# Designing a minibinder against a type 1 glutamine amidotransferase

The target is a type 1 glutamine amidotransferase from Alphaproteobacteria, possibly one domain of the full protein.

Target sequence: MRLAILITNTDHSDFAGARPDDAVKFSRFVALARPDWSCTSFDLPRGDALPKLEDFDGFIIGGSPAFLSDDRPWIAPLLEFIRAAHADRVPLLGTCFGHQAIAAALGGRVGRNGEGWGHGLLELQMFQVPPWMKGAPKVRRLYGSHAEQVLDLPDNATVWCASEGCPIAGFFVENSIFTTQHHPEISADFMADLVDHLADYMGAEVTEKARASLIDEADNAAFAEAAAQFFEQAIRA

Starting binder sequence: MKKTLEELIRSELFNELLQEVVRRKGGRINPGDTYKVFKELKARIESGEVEITEETLGELANYMIREMAKVKRERLARQ

This is the structural model for those sequences.
Amino acid sequence: MRLAILITNTDHSDFAGARPDDAVKFSRFVALARPDWSCTSFDLPRGDALPKLEDFDGFIIGGSPAFLSDDRPWIAPLLEFIRAAHADRVPLLGTCFGHQAIAAALGGRVGRNGEGWGHGLLELQMFQVPPWMKGAPKVRRLYGSHAEQVLDLPDNATVWCASEGCPIAGFFVENSIFTTQHHPEISADFMADLVDHLADYMGAEVTEKARASLIDEADNAAFAEAAAQFFEQAIRA
Amino acid sequence: MKKTLEELIRSELFNELLQEVVRRKGGRINPGDTYKVFKELKARIESGEVEITEETLGELANYMIREMAKVKRERLARQ
């Protein structure tokens, strides 16, 4: 299977530069389930052109500290790309910003739900499990760090999970769209570093709660298997 | 030694409860209304005020559906 990774990450700080980039993170994530699949990255904030839909079997849209409302030239073309992919039933997996971008492109609404952040290891509450997750390993906990969230689903979208303060922590549309608000691509070490990095910004209460949550492990490998089965069932292989 | 067997069973029952609510509604739910009602019920269960078991699951699902209807009416009235 040939996947394109659409990088949306605008964090070009020294913190980010000292660590694996999103191309590496998503390639490792895919390899947890399917090490023989190829991943090709397109860095939209750095000026890469969007690929052609027909050149790949499916697409992963990553996260960003950017908001959809930001004045960035790659956002509107990304939303048009999502609409075109959906119209052609080309498989899309969205994480964090990508989850929000897919919702917005298809008529959903994104914004803040109160003043809180989702931050740390987040427990998921199951609403309606999609077919490609049935019989797969259980996905109960994922790392998250987000200020905004999907507030209204697009038409024909089904919520598969919630997390604390985030009623739409994942959705799917038919058999070609699968999303999570969270970060199955980040490691325990990266999450610990991120919690410490953002501590002054988040304040003591949020930071202490997030640190306490990290004693447990995320279900990254289980979600990688679900994502792989999602792409496999979407292609008539 | 993180969660007891009882805590693990209760966690799975919460997931079963939410899935049963969605099933009874035929997938036609507002996620915000549903989660609001669930969060309040979960707190009462965790405090010991309300019991969740396989036997009470159906009754709790019906309770949630009634509360979701109230929350929906309140939300629409504020428009």

All structures and binding changes here are computed, and none is confirmed by measurement.

## N15D+R24K+Y35F

N15D+R24K+Y35F is evaluated against the starting design, the first parent, and the predicted effect on binding is strongly unfavorable. On binder helix 1, Asp15 keeps Asn15's backbone hydrogen bond to target Met126 and adds a salt bridge to target Arg140, while position 24 makes no steady contact. On helix 2, Phe35 retains Tyr35's packing on target Ala162 and Pro167 and also reaches Phe127, Ser163 and Glu164.

The cost may lie elsewhere on helix 1: Ser11, Gln19 and Val22 lose contact with target Glu123, Met126 and Phe127, respectively. The parent stays.

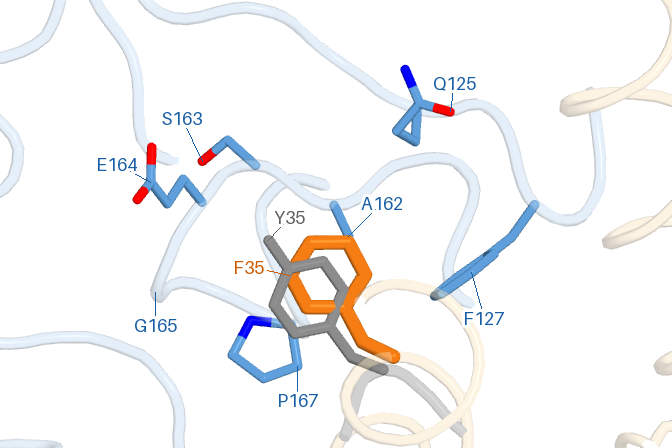
Y35F near target Phe127, Ala162 and Pro167, with the old side chain gray, the new one orange and target residues blue. In every panel, a dashed line is a polar contact in that particular model; the discussion ignores those that don't recur across predictions.

## F14M+P31E+G32M

With F14M+P31E+G32M, predicted binding appears greatly diminished, and the variant cannot be placed reliably on the target. In the parent, Phe14 has no steady contact, Gly32 grazes target Pro167, and Pro31 rests on target Val159, Pro167 and Ile168. A charged glutamate plausibly suits that hydrophobic patch poorly, though the other swaps may contribute.

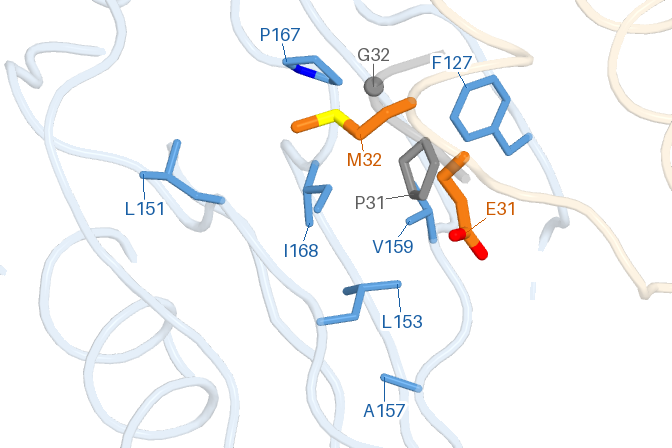
P31E and G32M beside target Val159, Pro167 and Ile168.

## I29V+F38Y

The binder bearing I29V+F38Y is predicted to engage the target less tightly than the parent. Val29, in the binder's loop, still touches target Phe127, and Tyr38 still lies against target Gln125. Binder Asn15 stops packing on target Met126. The shorter valine may cover Phe127 less well, but these small differences explain little.

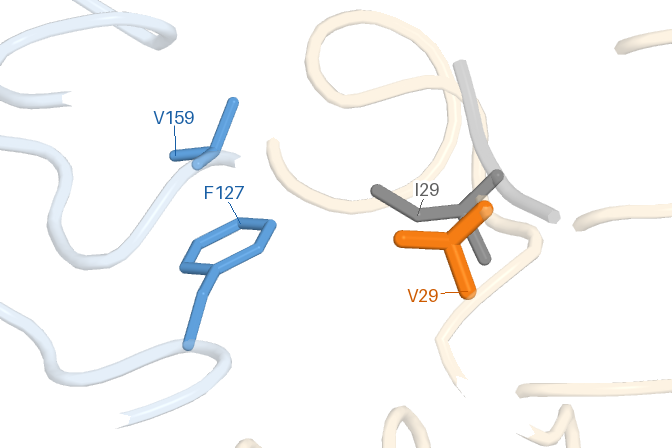
I29V next to target Phe127 and Val159.

## K3H+E12Q+Q19M

Under K3H+E12Q+Q19M, the interface is expected to become much weaker, and no dependable binding arrangement emerges. The parent's Lys3 and Glu12 form salt bridges with target Glu123 and Arg140, and its Gln19 lies on target Met126 and Phe127. Removing both charges at once may be the problem, although no swap is tested alone.

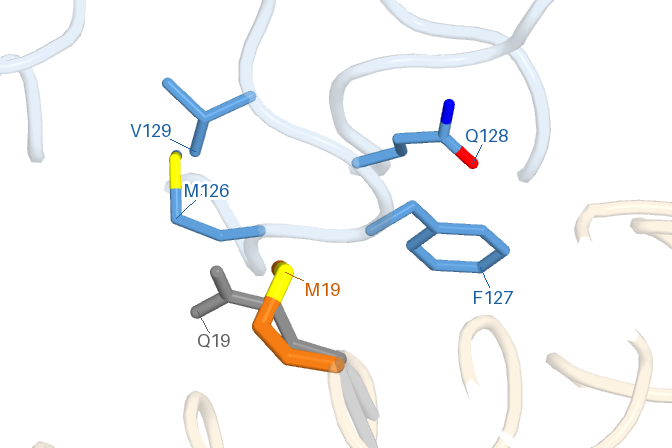
Q19M near target Met126, Phe127 and Gln128, with the variant overlaid on the parent's pose.

## F14L+V22A

F14L+V22A renders the binder far less potent in predicted binding. Neither side chain at position 14 contacts the target steadily. Val22 touches target Phe127 and Gln128, whereas Ala22 reaches only Gln128. Lost hydrophobic cover on the aromatic ring is a likely cause, though an indirect effect of Leu14 remains possible.

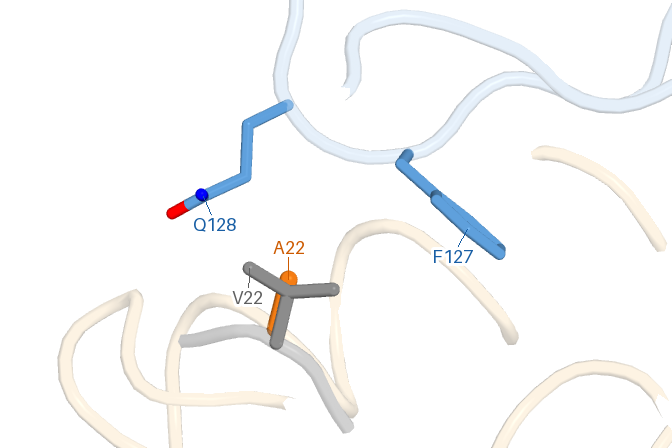
V22A beside target Phe127 and Gln128.

## N15D+G32F+F38Y

For N15D+G32F+F38Y, the predicted call is enhanced binding. Where glycine only skims target Pro167, Phe32 spreads across target Leu151, Pro167 and Ile168. Asp15 again adds the salt bridge to target Arg140, Tyr38 stays on target Gln125, and Ser11 loses its hydrogen bond to target Glu123.

N15D and F38Y each appear earlier in losing variants, so burying nonpolar surface under Phe32 is an attractive explanation, though not an isolated one. This variant becomes the parent.

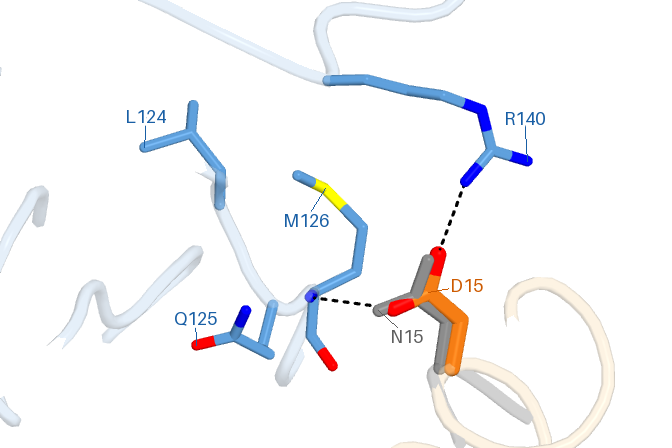
N15D near target Met126 and Arg140.

## D15M+T34M+K42Q

The computed verdict on D15M+T34M+K42Q is strongly unfavorable, with no trustworthy model of the complex. Methionine cannot reproduce Asp15's charge pairing with target Arg140. On helix 2, Thr34 already sits against target Phe127, so a longer side chain might crowd it, while Lys42 only brushes target Gln125. The parent is kept.

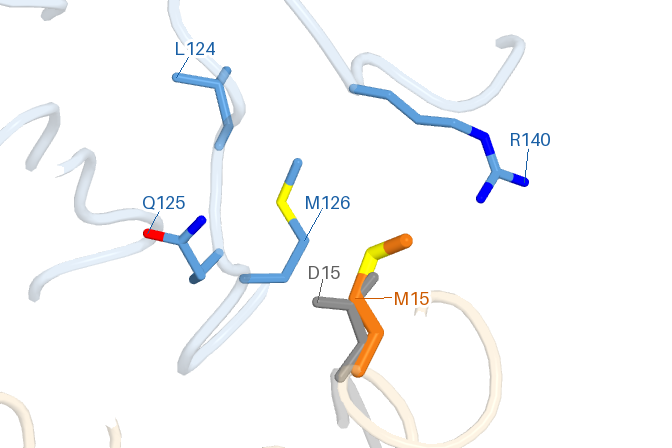
D15M beside target Gln125, Met126 and Arg140.

## D15M+L18F+V22A

In the presence of D15M+L18F+V22A, modelled binding appears sharply reduced, and the binder's position is again uncertain. Besides removing the aspartate, the variant reshapes the helix 1 face that meets target Phe127, enlarging Leu18 and shrinking Val22. Hydrophobic side chains must also fit their partner's shape, and these may not.

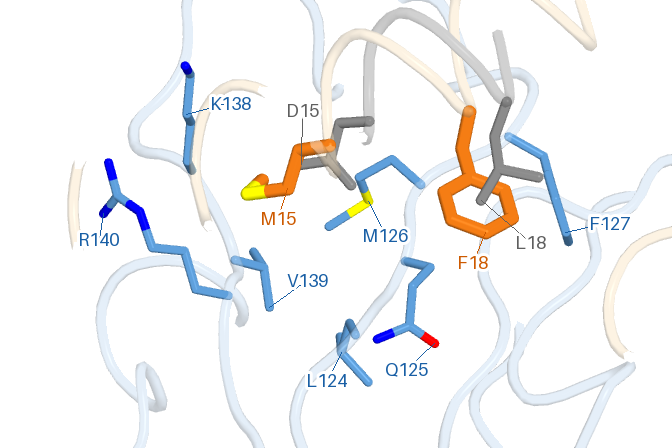
D15M and L18F near target Met126, Phe127 and Arg140.

## D15Q+Y35R+K39R

The binder carrying D15Q+Y35R+K39R is expected to hold the target far less tightly than the parent, and its docking is unresolved. Gln15 lacks the charge that pairs with target Arg140. Arg39 could in principle preserve Lys39's salt bridge to target Glu164. Arg35, however, puts a charge where an aromatic ring covers target Ala162 and Pro167, a plausible mismatch.

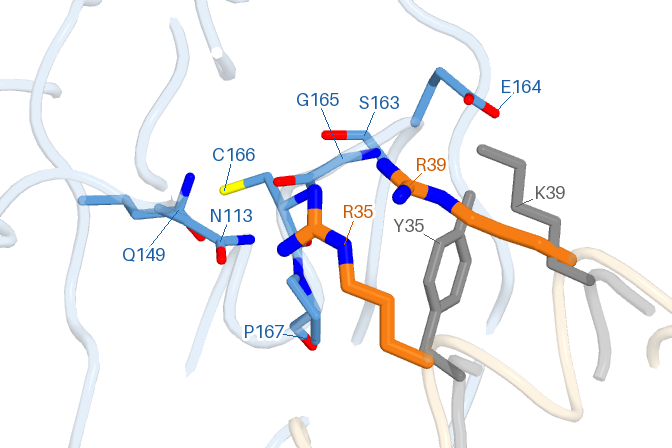
Y35R and K39R near target Glu164 and Pro167, with the variant superimposed on the parent's pose.

## E12D+D15N+R24K

With E12D+D15N+R24K, the predicted interface becomes weaker. The parent's Glu12 pairs with target Lys138 and Arg140, but Asp12 here reaches only Arg140. Asn15 keeps the backbone hydrogen bond to target Met126 and gives up the salt bridge to Arg140. Position 24 still makes no steady contact. Reduced charge pairing with this basic patch may account for the decline, and the parent stands.

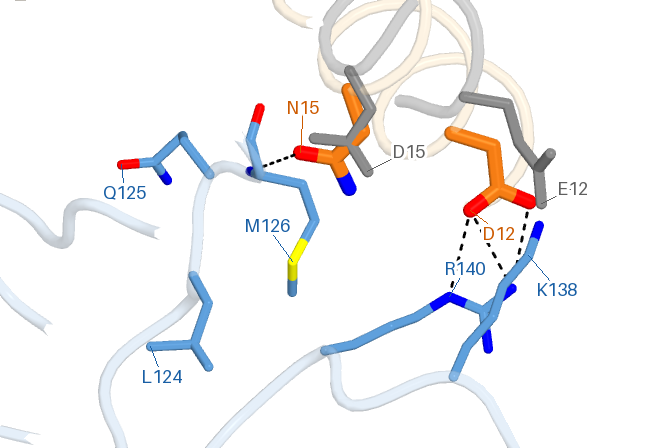
D15N and E12D facing target Met126, Lys138 and Arg140.

## E12D+Q19M

E12D+Q19M makes the binder more potent in predicted binding. This time Asp12 pairs with both target Lys138 and Arg140, although Asp15 loses its bridge to Arg140. The parent's Gln19 touches only target Met126, whereas Met19 extends over Met126, Phe127 and Gln128.

A flexible, nonpolar side chain plausibly fits this loop well. Each swap also occurs in an earlier losing variant, so the accompanying changes seem to matter. Both are carried into the new parent.

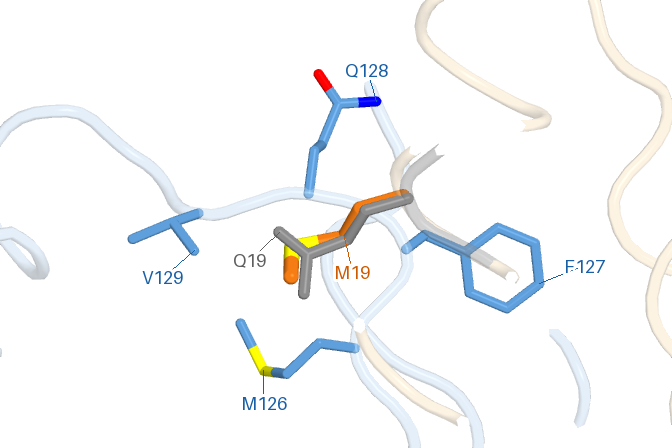
Q19M against target Met126, Phe127 and Gln128.

## I29F+F32A

The prediction for I29F+F32A is reduced binding. Phe29 keeps Ile29's contact with target Phe127 and adds Val159, and Tyr35 gains a hydrogen bond to target Glu164. But Ala32 touches only target Pro167, giving up Leu151 and Ile168. Asp15 also loses its hydrogen bond to target Met126, and Met19 leaves target Phe127. The result fits a need for hydrophobic bulk at position 32, and neither swap is kept.

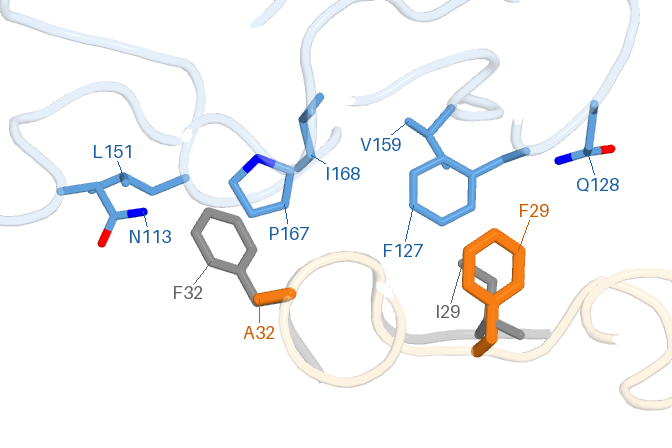
F32A and I29F near target Phe127, Leu151, Val159 and Pro167.

## F14V+Y35W+Y38F

F14V+Y35W+Y38F is judged favorable for predicted binding. Trp35 keeps Tyr35's packing on target Ala162 and Pro167 and trades a hydrogen bond to target Gln125 for packing against it. Phe38, the starting residue restored, also lies on Gln125, and Val14 makes no steady contact.

Lys3 loses its salt bridge to target Glu123, and Asp15 its hydrogen bond and packing with target Met126, so these seem dispensable here. The broad indole ring may compensate, though its share is not isolated. This variant is the new parent.

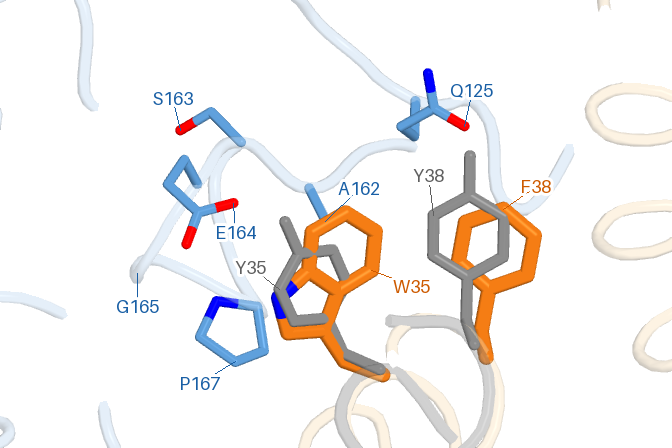
Y35W and Y38F beside target Gln125, Ala162 and Pro167.

## I29V+P31A+F38I

Given I29V+P31A+F38I, computed binding appears greatly diminished. Val29 now only grazes target Phe127. Ala31 keeps target Pro167 but loses Val159 and Ile168, and Ile38 no longer holds target Gln125. Leu18 also slips off target Met126.

Val14 gains contact with target Gln125 and Asp15 recovers its contacts with target Met126, apparently too little to offset trimming several packing side chains together. The parent remains.

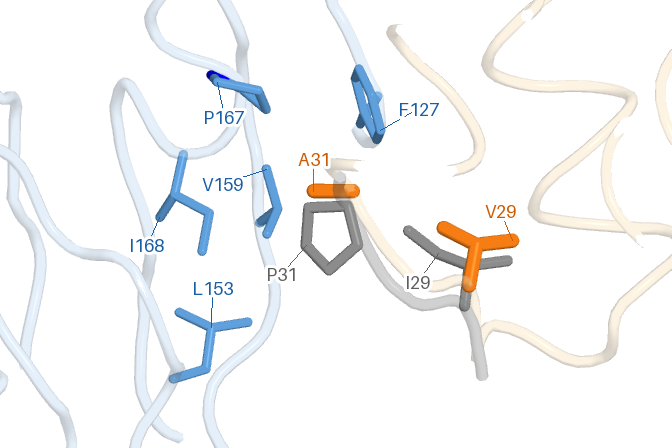
P31A and I29V near target Phe127, Val159, Pro167 and Ile168.

## D15H+G27K+K39R

The binder with D15H+G27K+K39R is modelled as binding less tightly than the parent. Asp15 makes only glancing contact with target Gln125 and Arg140, whereas His15 packs against both and hydrogen-bonds to Arg140 and the target Leu124 backbone. Arg39 adds target Glu115 to the existing salt bridge with Glu164. Pro31 and Trp35 gain target Phe127 and Glu164, respectively.

These richer contacts do not explain the decline. Lys27 has no steady target contact, but replacing a loop glycine could strain the binder. The swaps are dropped.

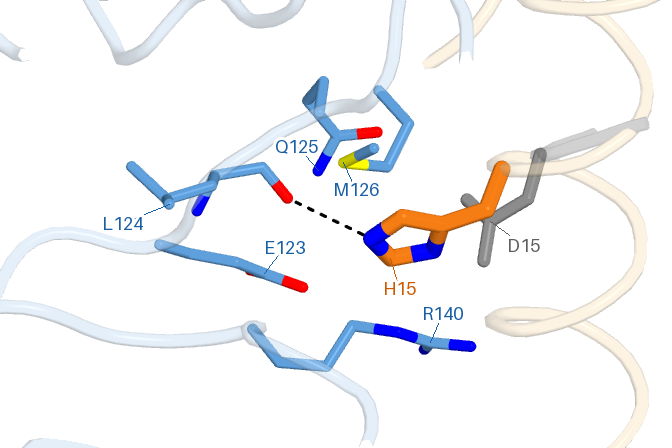
D15H beside target Leu124, Gln125 and Arg140.

## P31A+F32R+W35Y

Under P31A+F32R+W35Y, the interface is predicted to weaken greatly. Ala31 keeps target Val159 and Ile168 but loses Pro167. Arg32 still touches target Pro167 and forms a salt bridge to Asp152 and a hydrogen bond to the Leu151 backbone. However, it gives up packing on target Leu151 and Ile168 and approaches the like-charged Arg109.

Tyr35 hydrogen-bonds to the target Ser163 backbone but leaves Gln125, and Lys39 loses its bridge to target Glu164. The new polar contacts seem a poor exchange for nonpolar packing, and the parent is retained.

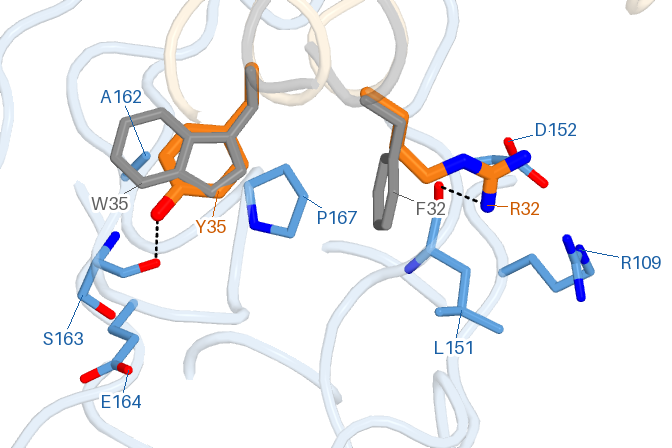
W35Y and F32R near target Arg109, Leu151, Asp152 and Pro167.

## What this target wants from a binder

The best design overall is the F14V+Y35W+Y38F variant, which differs from the start by E12D+F14V+N15D+Q19M+G32F+Y35W. Its predicted binding is far better than the start's, and its interface is modelled with confidence.

Final binder sequence: MKKTLEELIRSDLVDELLMEVVRRKGGRINPFDTWKVFKELKARIESGEVEITEETLGELANYMIREMAKVKRERLARQ

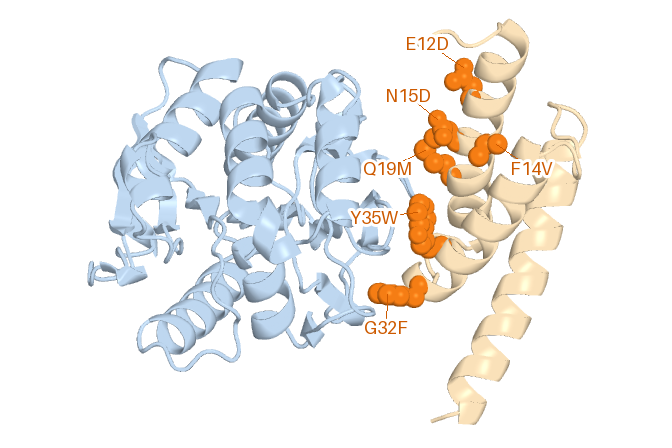
The whole final complex, with the target pale blue, the binder pale orange and side chains that differ from the start as orange spheres.

The predictions favor close, largely nonpolar packing on two neighboring surfaces. Target Phe127 is surrounded by binder Leu18, Met19, Val22, Ile29 and Thr34, with Met19 also covering target Met126 and Gln128. Medium-sized, mostly aliphatic side chains appear to suit this site.

The target patch of Leu151, Val159, Ala162, Pro167 and Ile168 favors proline at binder position 31, a large hydrophobic ring at 32 and an aromatic at 35, tryptophan in the best design. An aromatic at 38 joins Trp35 on target Gln125, and Lys39 pairs with target Glu164. Acidic residues at 12 and 15 accompany the improvements, but their salt bridges vary and are not among the final design's main contacts.

The predictions argue against shrinking Val22, Ile29 or Phe32, replacing Pro31, placing charges at 31, 32 or 35, and putting methionine or glutamine at 15. Every variant combines swaps, so these preferences are inferences from patterns, and added hydrogen bonds or salt bridges alone are an unreliable guide to predicted binding.